The target was an RNA-binding S4 domain-containing protein from the Parcubacteria group, possibly a single domain of it. The site examined spanned helices, strands and adjoining loops, and the binder was a nanobody (VHH).

Target sequence: MDNVIFPMRINKYLAQKFNSTRRSVDEFIKKKQVFINNKLAVLGDKVQATDVVEFRYRGKLPPPSSKYRS

Starting nanobody: QVQLVESGGGLVQAGDSLRLSCAASGRTDYIAAVAWFRQAPGKEREFVAAIITSFGFTYYADSVRGRFTISKDNAKNTVNLRMNSLKSEDTAIYYCAAPFIGRVQGITLAEYYDYWGQGTQVTVSS

In silico complex, binder last:
């Protein structure tokens, strides 16, 4: 297990996860496509280990799904 | 409402290259990510690679990093997996999958994915 220290800046978290740069991640945050715990992420936000981070295509949620719990 | 169909599998020799395609149809405008999984006989499905469709960010299992490349062809609405330097251990049925919700922390977990293709066989002989 890697030693990861939270809270962590969202751009660092995603850049490490996807082997990308913090600058590239910031561009997608600016495009309003990144959410933390159902709230739109902004530049400079931090994430905790237990936070849910989502990418939403064009900022949209899919229609409601009965399979969410499975 | 989303259908995924894999193609491009076959029998190849070790060291060969092969390209798999995942074609998506139906309500594809909400698909946030596409992943490839594989399942060898007698083993559990394992994660191979994923792409975040709107960003083009990619993530690879360590066993394939540097050899496999996942990409999206927006014109054909397909996600491709180019497999170079194939080894006998790459022999498996390859599945493409898409989640209903594009959550980052679950991208490598099969249970996170809601839509699955029927699979395409890749066999690598020595």
């Amino acid at each position: 297990m890697d030693n990861v220290i939270f809270p962590m800046r969202i751009n660092k978290y995603l850049a490490q996860k996807f082997n990308s740069t913090r600058r590239s991640v910031d561009e997608f945050i600016k495009k309003k496509q990144v959410f933390i715990n159902n709230k739109l992420a902004v530049l400079g936000d931090k994430v905790q280990a237990t936070d849910v981070v989502e990418f939403r295509y064009r900022g949209k949620l899919p229609p409601p799904s009965s399979k969410y719990r499975s | 409402q989303v259908q995924l169909v894999e193609s491009g599998g076959g029998l190849v020799q070790a060291g060969d290259s092969l390209r798999l395609s995942c074609a998506a149809s139906g309500r594809t405008d909400y698909i946030a990510a596409v992943a490839w999984f594989r399942q060898a006989p007698g083993k559990e499905r394992e994660f191979v690679a994923a792409i975040i469709t709107s960003f083009g960010f990619t993530y690879y299992a360590d066993s394939v990093r540097g050899r496999f490349t996942i990409s999206k062809d927006n014109a054909k609405n397909t996600v491709n997996l180019r497999m170079n330097s194939l080894k006998s251990e790459d022999t498996a049925i390859y599945y493409c999958a898409a989640p209903f919700i594009g959550r980052v922390q679950g991208i490598t977990l099969a249970e996170y994915y809601d839509y699955w293709g029927q699979g395409t066989q890749v066999t690598v002989s020595s």

Residues are numbered sequentially along each chain, not by an antibody scheme, and belong to the nanobody unless labelled as the target's. All structures and binding changes were computed, and none was confirmed by measurement. The starting design, which served as the first lead, could not be placed reliably on the target.

## Round 1

With Gly102 to Ser in CDR3, predicted affinity stayed about level with the current lead. The small polar side chain left the binding mode unresolved.

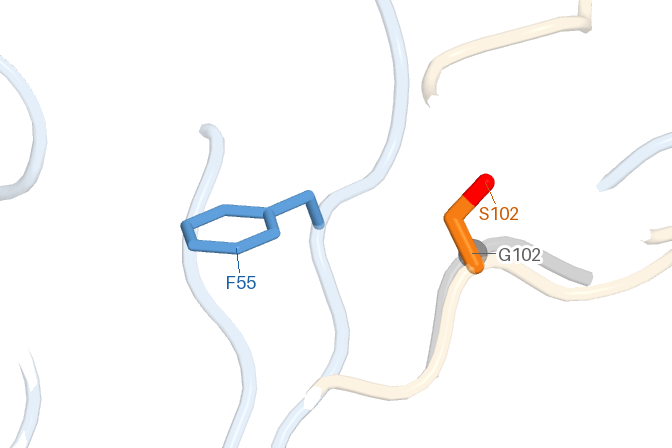
Gly102 to Ser near target Phe55, with the old side chain gray, the new one orange and target residues blue. These views use one predicted model apiece and draw its polar contacts as dashes; the text goes by what most predictions agree on, which may be fewer bonds.

## Round 2

The predicted effect of Ser54 to Phe and Phe55 to Leu, both in CDR2, was neutral. There was still no dependable model of the complex from which to read contacts.

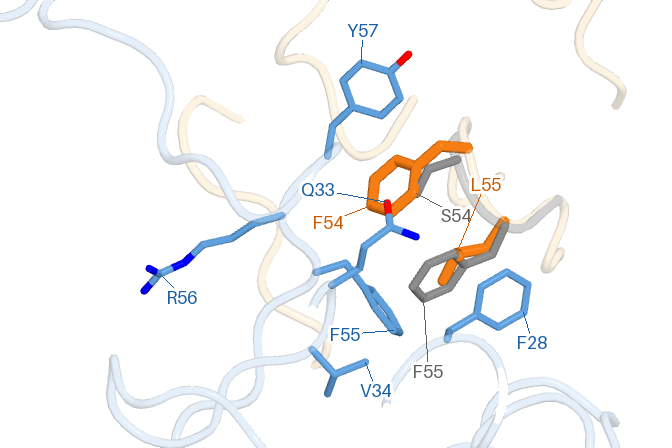
Ser54 to Phe and Phe55 to Leu, with target Phe28, Gln33, Phe55 and Tyr57.

## Round 3

Ser54 to Leu with Tyr59 to Gln, also in CDR2, seemed to leave modelled affinity where it was. The orientation remained uncertain, and the starting design stayed the lead.

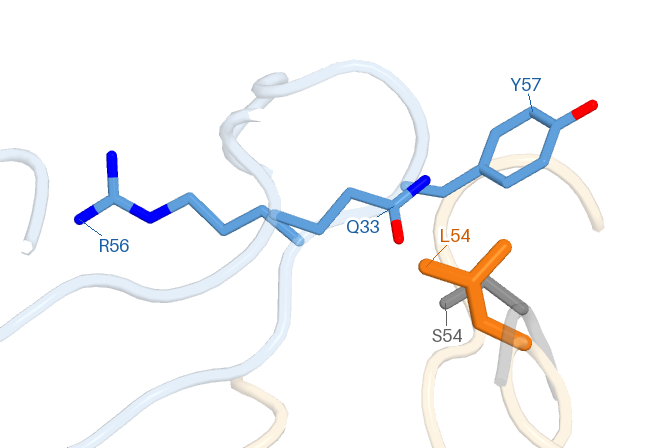
Ser54 to Leu, with target Gln33, Arg56 and Tyr57.

## Round 4

The variant combining Pro99 to Val and Gly102 to Met in CDR3 was predicted to bind better and became the current lead. A defined pose emerged, in which Met102 lay against target Phe55 and formed a main-chain hydrogen bond with it. Val99 made no persistent contact, but removing a proline may have reshaped the loop, so neither substitution could be credited alone.

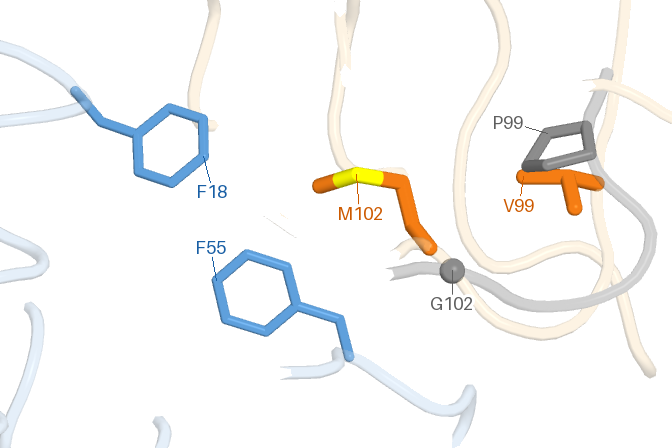
Gly102 to Met and Pro99 to Val, with target Phe18 and Phe55.

## Round 5

Met102 to Leu made the nanobody a better predicted binder and was carried forward. Leucine kept both the hydrogen bond and the packing with target Phe55. Elsewhere, Arg27 and Phe100 lost their packing against target Pro63, and Arg103 its salt bridge to target Glu54. The contacts did not explain the gain, although the less flexible leucine may have fitted the aromatic surface at a lower entropic cost.

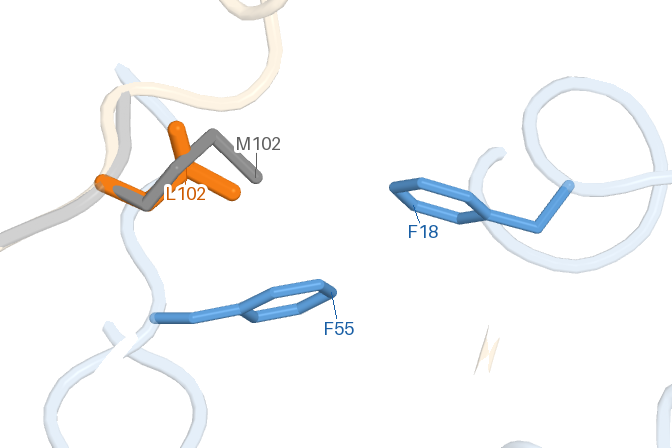
Met102 to Leu, with target Phe18 and Phe55.

## Round 6

Ile52 to Met and Phe57 to Trp in CDR2 appeared to have no net effect on computed binding and were not kept. Both positions lost target Phe28. Met52 still touched target Phe18 and Phe55, while Trp57 retained target Phe18, Ser24 and Val25 and reached target Phe55. Arg27 and Phe100 regained target Pro63. This largely hydrophobic patch seemed to tolerate other bulky nonpolar residues.

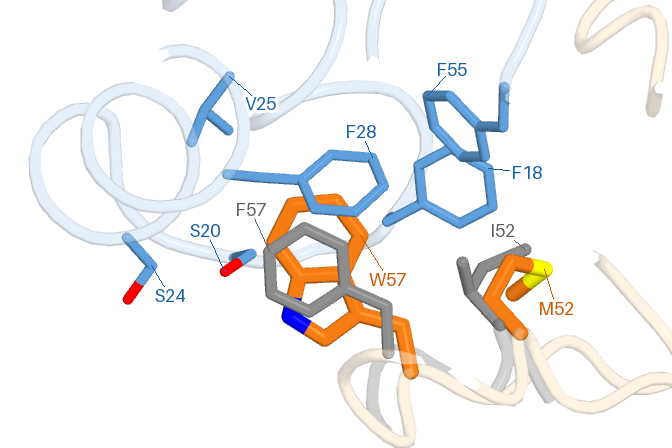
Phe57 to Trp and Ile52 to Met, with target Phe18, Ser24, Val25, Phe28 and Phe55.

## Round 7

With Phe55 to Ile in CDR2 and Val104 to Ile in CDR3, predicted affinity remained level, and the lead was unchanged. Nanobody Phe55 had covered target Glu27, Phe28 and Lys31, whereas isoleucine reached only target Phe28. Ile104 lost target Lys17 but kept target Leu14, Phe18, Val53 and Phe55, including the main-chain hydrogen bond to Val53. Preserving the hydrophobic contacts was apparently enough.

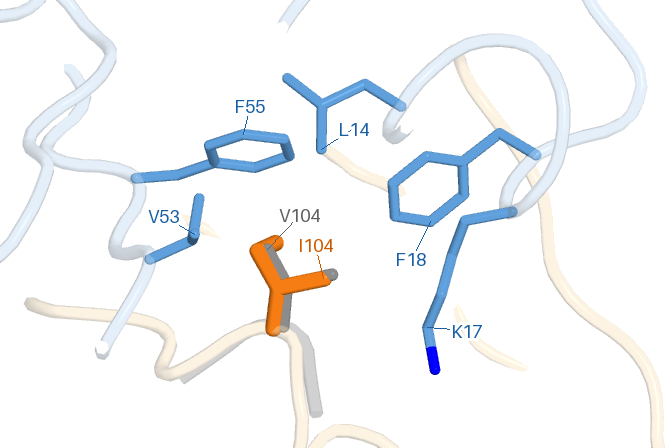
Val104 to Ile, with target Leu14, Lys17, Phe18, Val53 and Phe55.

## Round 8

The computed effect of Ile107 to Trp in CDR3 was detrimental, and it was discarded. Both residues rested on target Phe18, but with tryptophan present, Leu102 no longer packed against target Phe55. The bulky indole may have disturbed the loop, at a cost not repaid by the restored salt bridge from Arg103 to target Glu54 or new packing of Gln105 against target Tyr13.

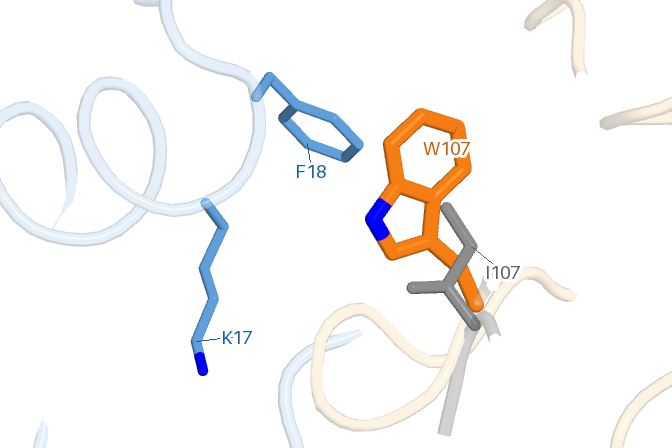
Ile107 to Trp, with target Lys17 and Phe18.

## Round 9

Tyr30 to Gly in CDR1 with Leu102 to Glu left predicted affinity lower, so the lead stood. Tyr30 had lain along target Leu61, Pro62 and Pro63, while glycine only grazed target Tyr57. Glu102 preserved the hydrogen bond and packing with target Phe55 but put a charge beside a nonpolar ring. Either change could have caused the decline.

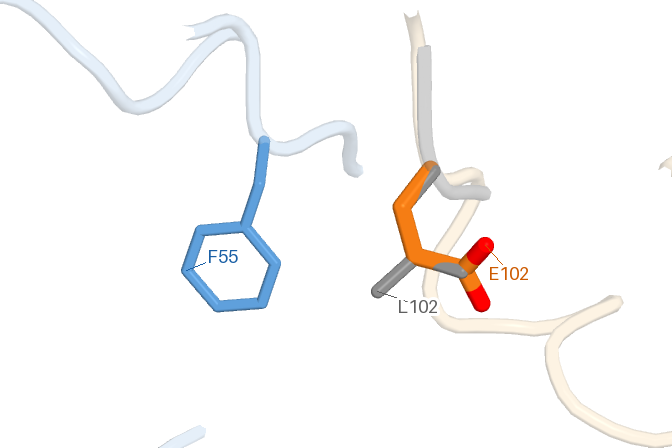
Leu102 to Glu, with target Phe55.

## Round 10

The variant with Phe57 to Gln and Leu102 to Phe was predicted to bind far worse and was rejected. It no longer adopted a reliable pose. Phe57 had covered target Phe18, Ser24, Val25 and Phe28, a surface probably ill suited to a polar amide, and a ring at position 102 may have crowded target Phe55. The two effects could not be separated.

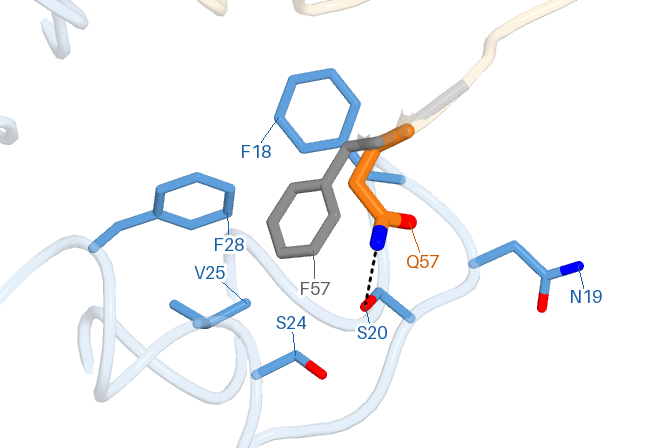
Phe57 to Gln, with target Phe18, Ser24, Val25 and Phe28.

## Round 11

Phe57 to His with Val104 to Glu made the nanobody a much poorer predicted binder, and the pair was dropped. The binding mode again became undefined. Val104 had nestled among target Leu14, Phe18, Val53 and Phe55, where burying a carboxylate would probably be costly. Histidine also made position 57 more polar.

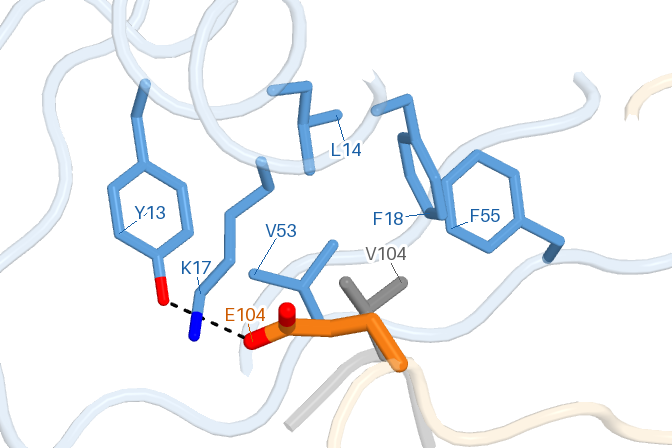
Val104 to Glu, with target Leu14, Lys17, Phe18, Val53 and Phe55.

## Round 12

Ile31 to Val in CDR1 with Phe57 to His appeared to impair modelled binding and was not adopted. Position 31 merely brushed target Tyr57 in either form. His57 held target Phe18 but lost target Ser24, Val25 and Phe28, making it the likelier cause, even though Arg103 regained its salt bridge to target Glu54. Because the pose survived here, Glu104 had probably contributed to the larger loss in round 11.

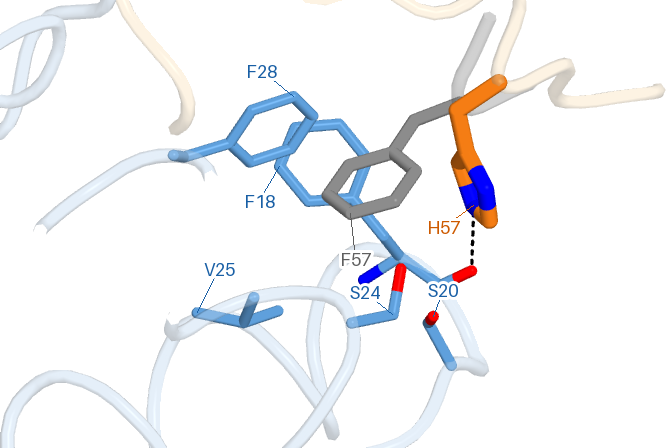
Phe57 to His, with target Phe18, Ser24, Val25 and Phe28.

## Round 13

With Tyr59 to Phe and Leu102 to Trp, predicted affinity sank far below the current lead, which was retained. The complex could not be modelled with confidence. Tyr59 had contacted target Lys17 and Phe18, and its substitution removed only a hydroxyl. The more drastic change was tryptophan, which was perhaps too large for the space beside target Phe55.

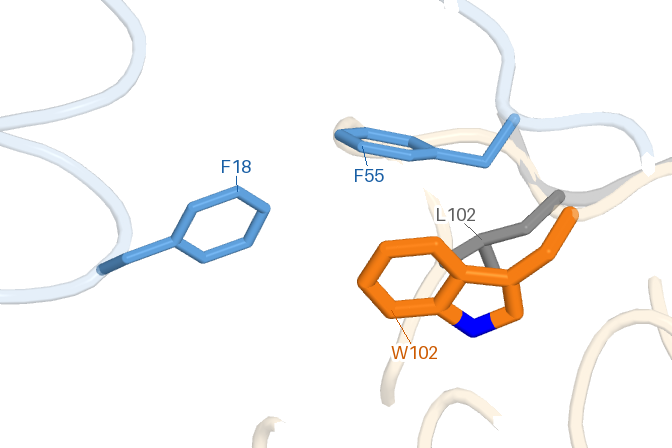
Leu102 to Trp, with target Phe18 and Phe55.

## Round 14

The predicted effect of Arg27 to Tyr and Ala32 to Ser in CDR1 was favorable, and this variant became the current lead. Arg27 had only skimmed target Pro63, whereas tyrosine packed against it, as aromatic rings often do with proline. Ser32 settled against target Arg56, replacing alanine's glancing contacts with target Phe55, Arg56 and Tyr57. Together these gains seemed to outweigh a lost hydrogen bond from Gln105 to target Tyr13.

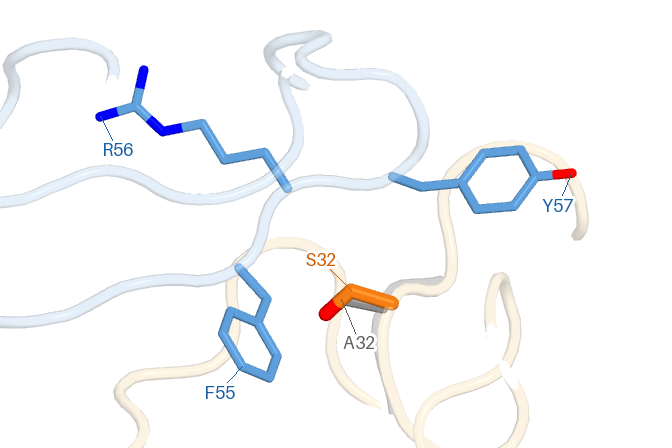
Ala32 to Ser, with target Phe55, Arg56 and Tyr57.

## Round 15

Ser54 to Ile with Ile101 to Leu in CDR3 left computed affinity much lower, and both were discarded. Ile54 kept target Tyr57 and added packing against target Phe28 and Gln33, but gave up serine's hydrogen bond to the latter. Leu101 kept target Arg56 and Pro62 but lost target Glu54 and Tyr68. Nanobody Phe55 also left target Ser24. The added nonpolar bulk apparently could not offset these losses.

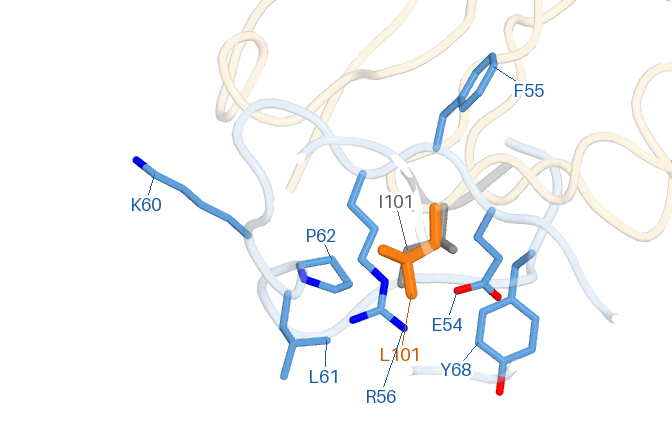
Ile101 to Leu, with target Glu54, Arg56, Pro62 and Tyr68.

## Round 16

The variant with Ser54 to Leu and Phe57 to Thr was predicted to bind worse and did not replace the lead. Its pose shifted. Leu54 exchanged the hydrogen bond to target Gln33 and contact with target Tyr57 for packing against target Phe28 and Phe55. Thr57 hydrogen-bonded to the backbone of target Phe18 but touched none of phenylalanine's other partners.

Nanobody Phe55 moved onto target Phe18, Val25 and Phe55, perhaps filling the vacated space. Meanwhile, Ile52 lost target Phe28 and Phe55, and Tyr30 lost target Leu61.

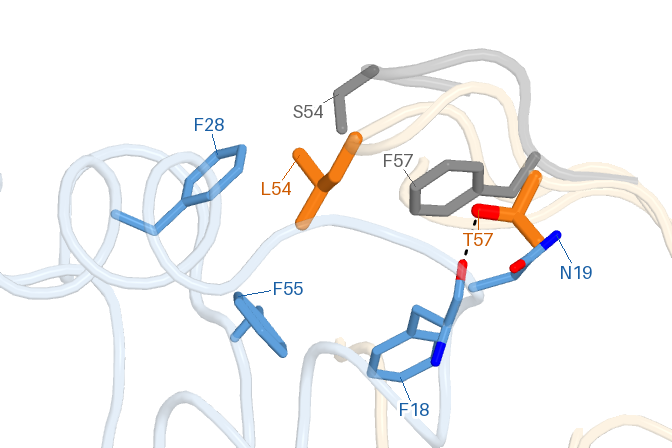
Phe57 to Thr and Ser54 to Leu, with target Phe18, Phe28 and Phe55 and the old binder superimposed on the new pose.

## Round 17

Phe100 to Val with Tyr113 to Trp, both in CDR3, gave a better predicted binder and was carried forward. Phe100 had packed against target Pro62 and Tyr68, while valine only lightly touched target Phe55, Arg56 and Tyr57. Ile101 lost target Tyr68, and position 113 had no lasting target contact in either form. The contacts therefore did not account for the improvement.

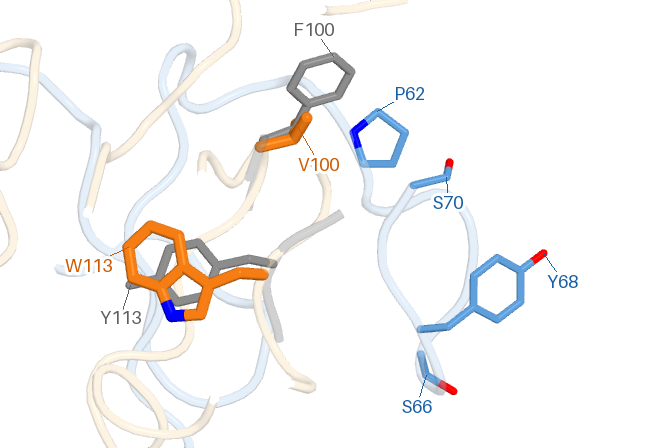
Phe100 to Val and Tyr113 to Trp, with target Pro62, Ser66, Tyr68 and Ser70.

## Round 18

Leu102 to Ile appeared to impair modelled binding severely and was rejected. No reliable pose remained. Because the two residues are isomers, shape was the likely cause: branching next to the backbone may have hindered the main-chain hydrogen bond or the packing with target Phe55.

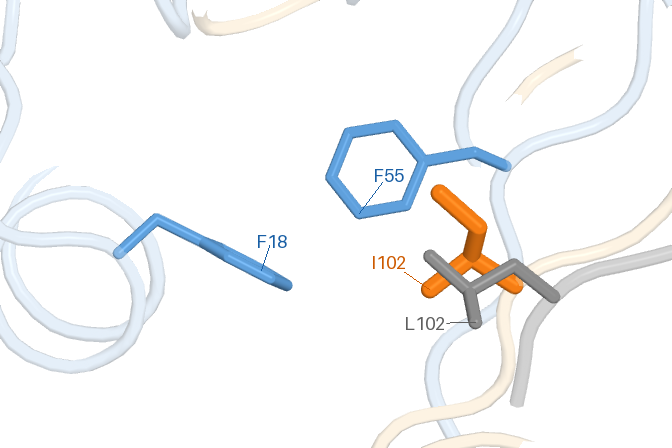
Leu102 to Ile, with target Phe18 and Phe55.

## Final design and target preferences

The best design overall came from round 17. It carried Arg27 to Tyr, Ala32 to Ser, Pro99 to Val, Phe100 to Val, Gly102 to Leu and Tyr113 to Trp. It was predicted to bind far better than the start, with moderate confidence in the interface.

Final nanobody: QVQLVESGGGLVQAGDSLRLSCAASGYTDYISAVAWFRQAPGKEREFVAAIITSFGFTYYADSVRGRFTISKDNAKNTVNLRMNSLKSEDTAIYYCAAVVILRVQGITLAEYWDYWGQGTQVTVSS

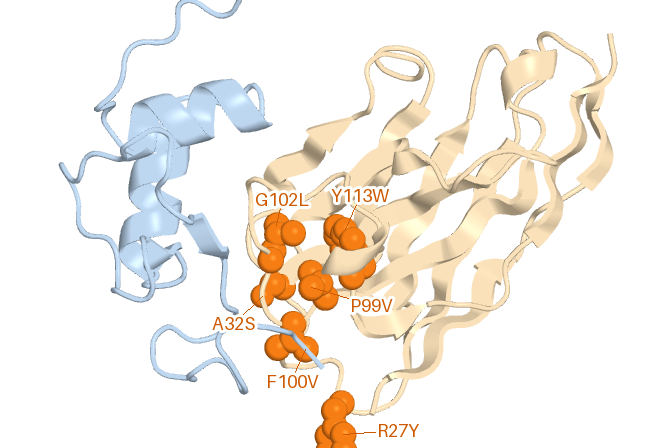
The final complex, with the target pale blue, the nanobody pale orange and side chains that differ from the start as orange spheres.

The predictions favored hydrophobic coverage of target Phe18, Phe28 and Phe55, together with main-chain pairing of Leu102 to target Phe55 and Val104 to target Val53. Leucine was preferred at position 102, ahead of methionine. Position 104 suited valine or isoleucine, and position 57 a large aromatic, phenylalanine or tryptophan. Nonpolar residues at 52, 55 and 107, along with Tyr59, completed this core.

Around it, Tyr30 rested on target Leu61 and Ile101 on target Glu54 and Arg56. Small polar residues suited positions 32 and 54: in the final model, Ser32 hydrogen-bonded to the backbone of target Phe55 and Tyr57, and Ser54 to target Gln33. Gln105 bonded to target Tyr13 and to the backbone of target Asp51 and Val53.

The predictions most directly disfavored isoleucine at 102 and tryptophan at 107. Evidence from paired substitutions also argued against aromatics at 102, glutamate at 102 or 104, smaller polar residues at 57, nonpolar replacements for Ser54, glycine at 30 and leucine at 101.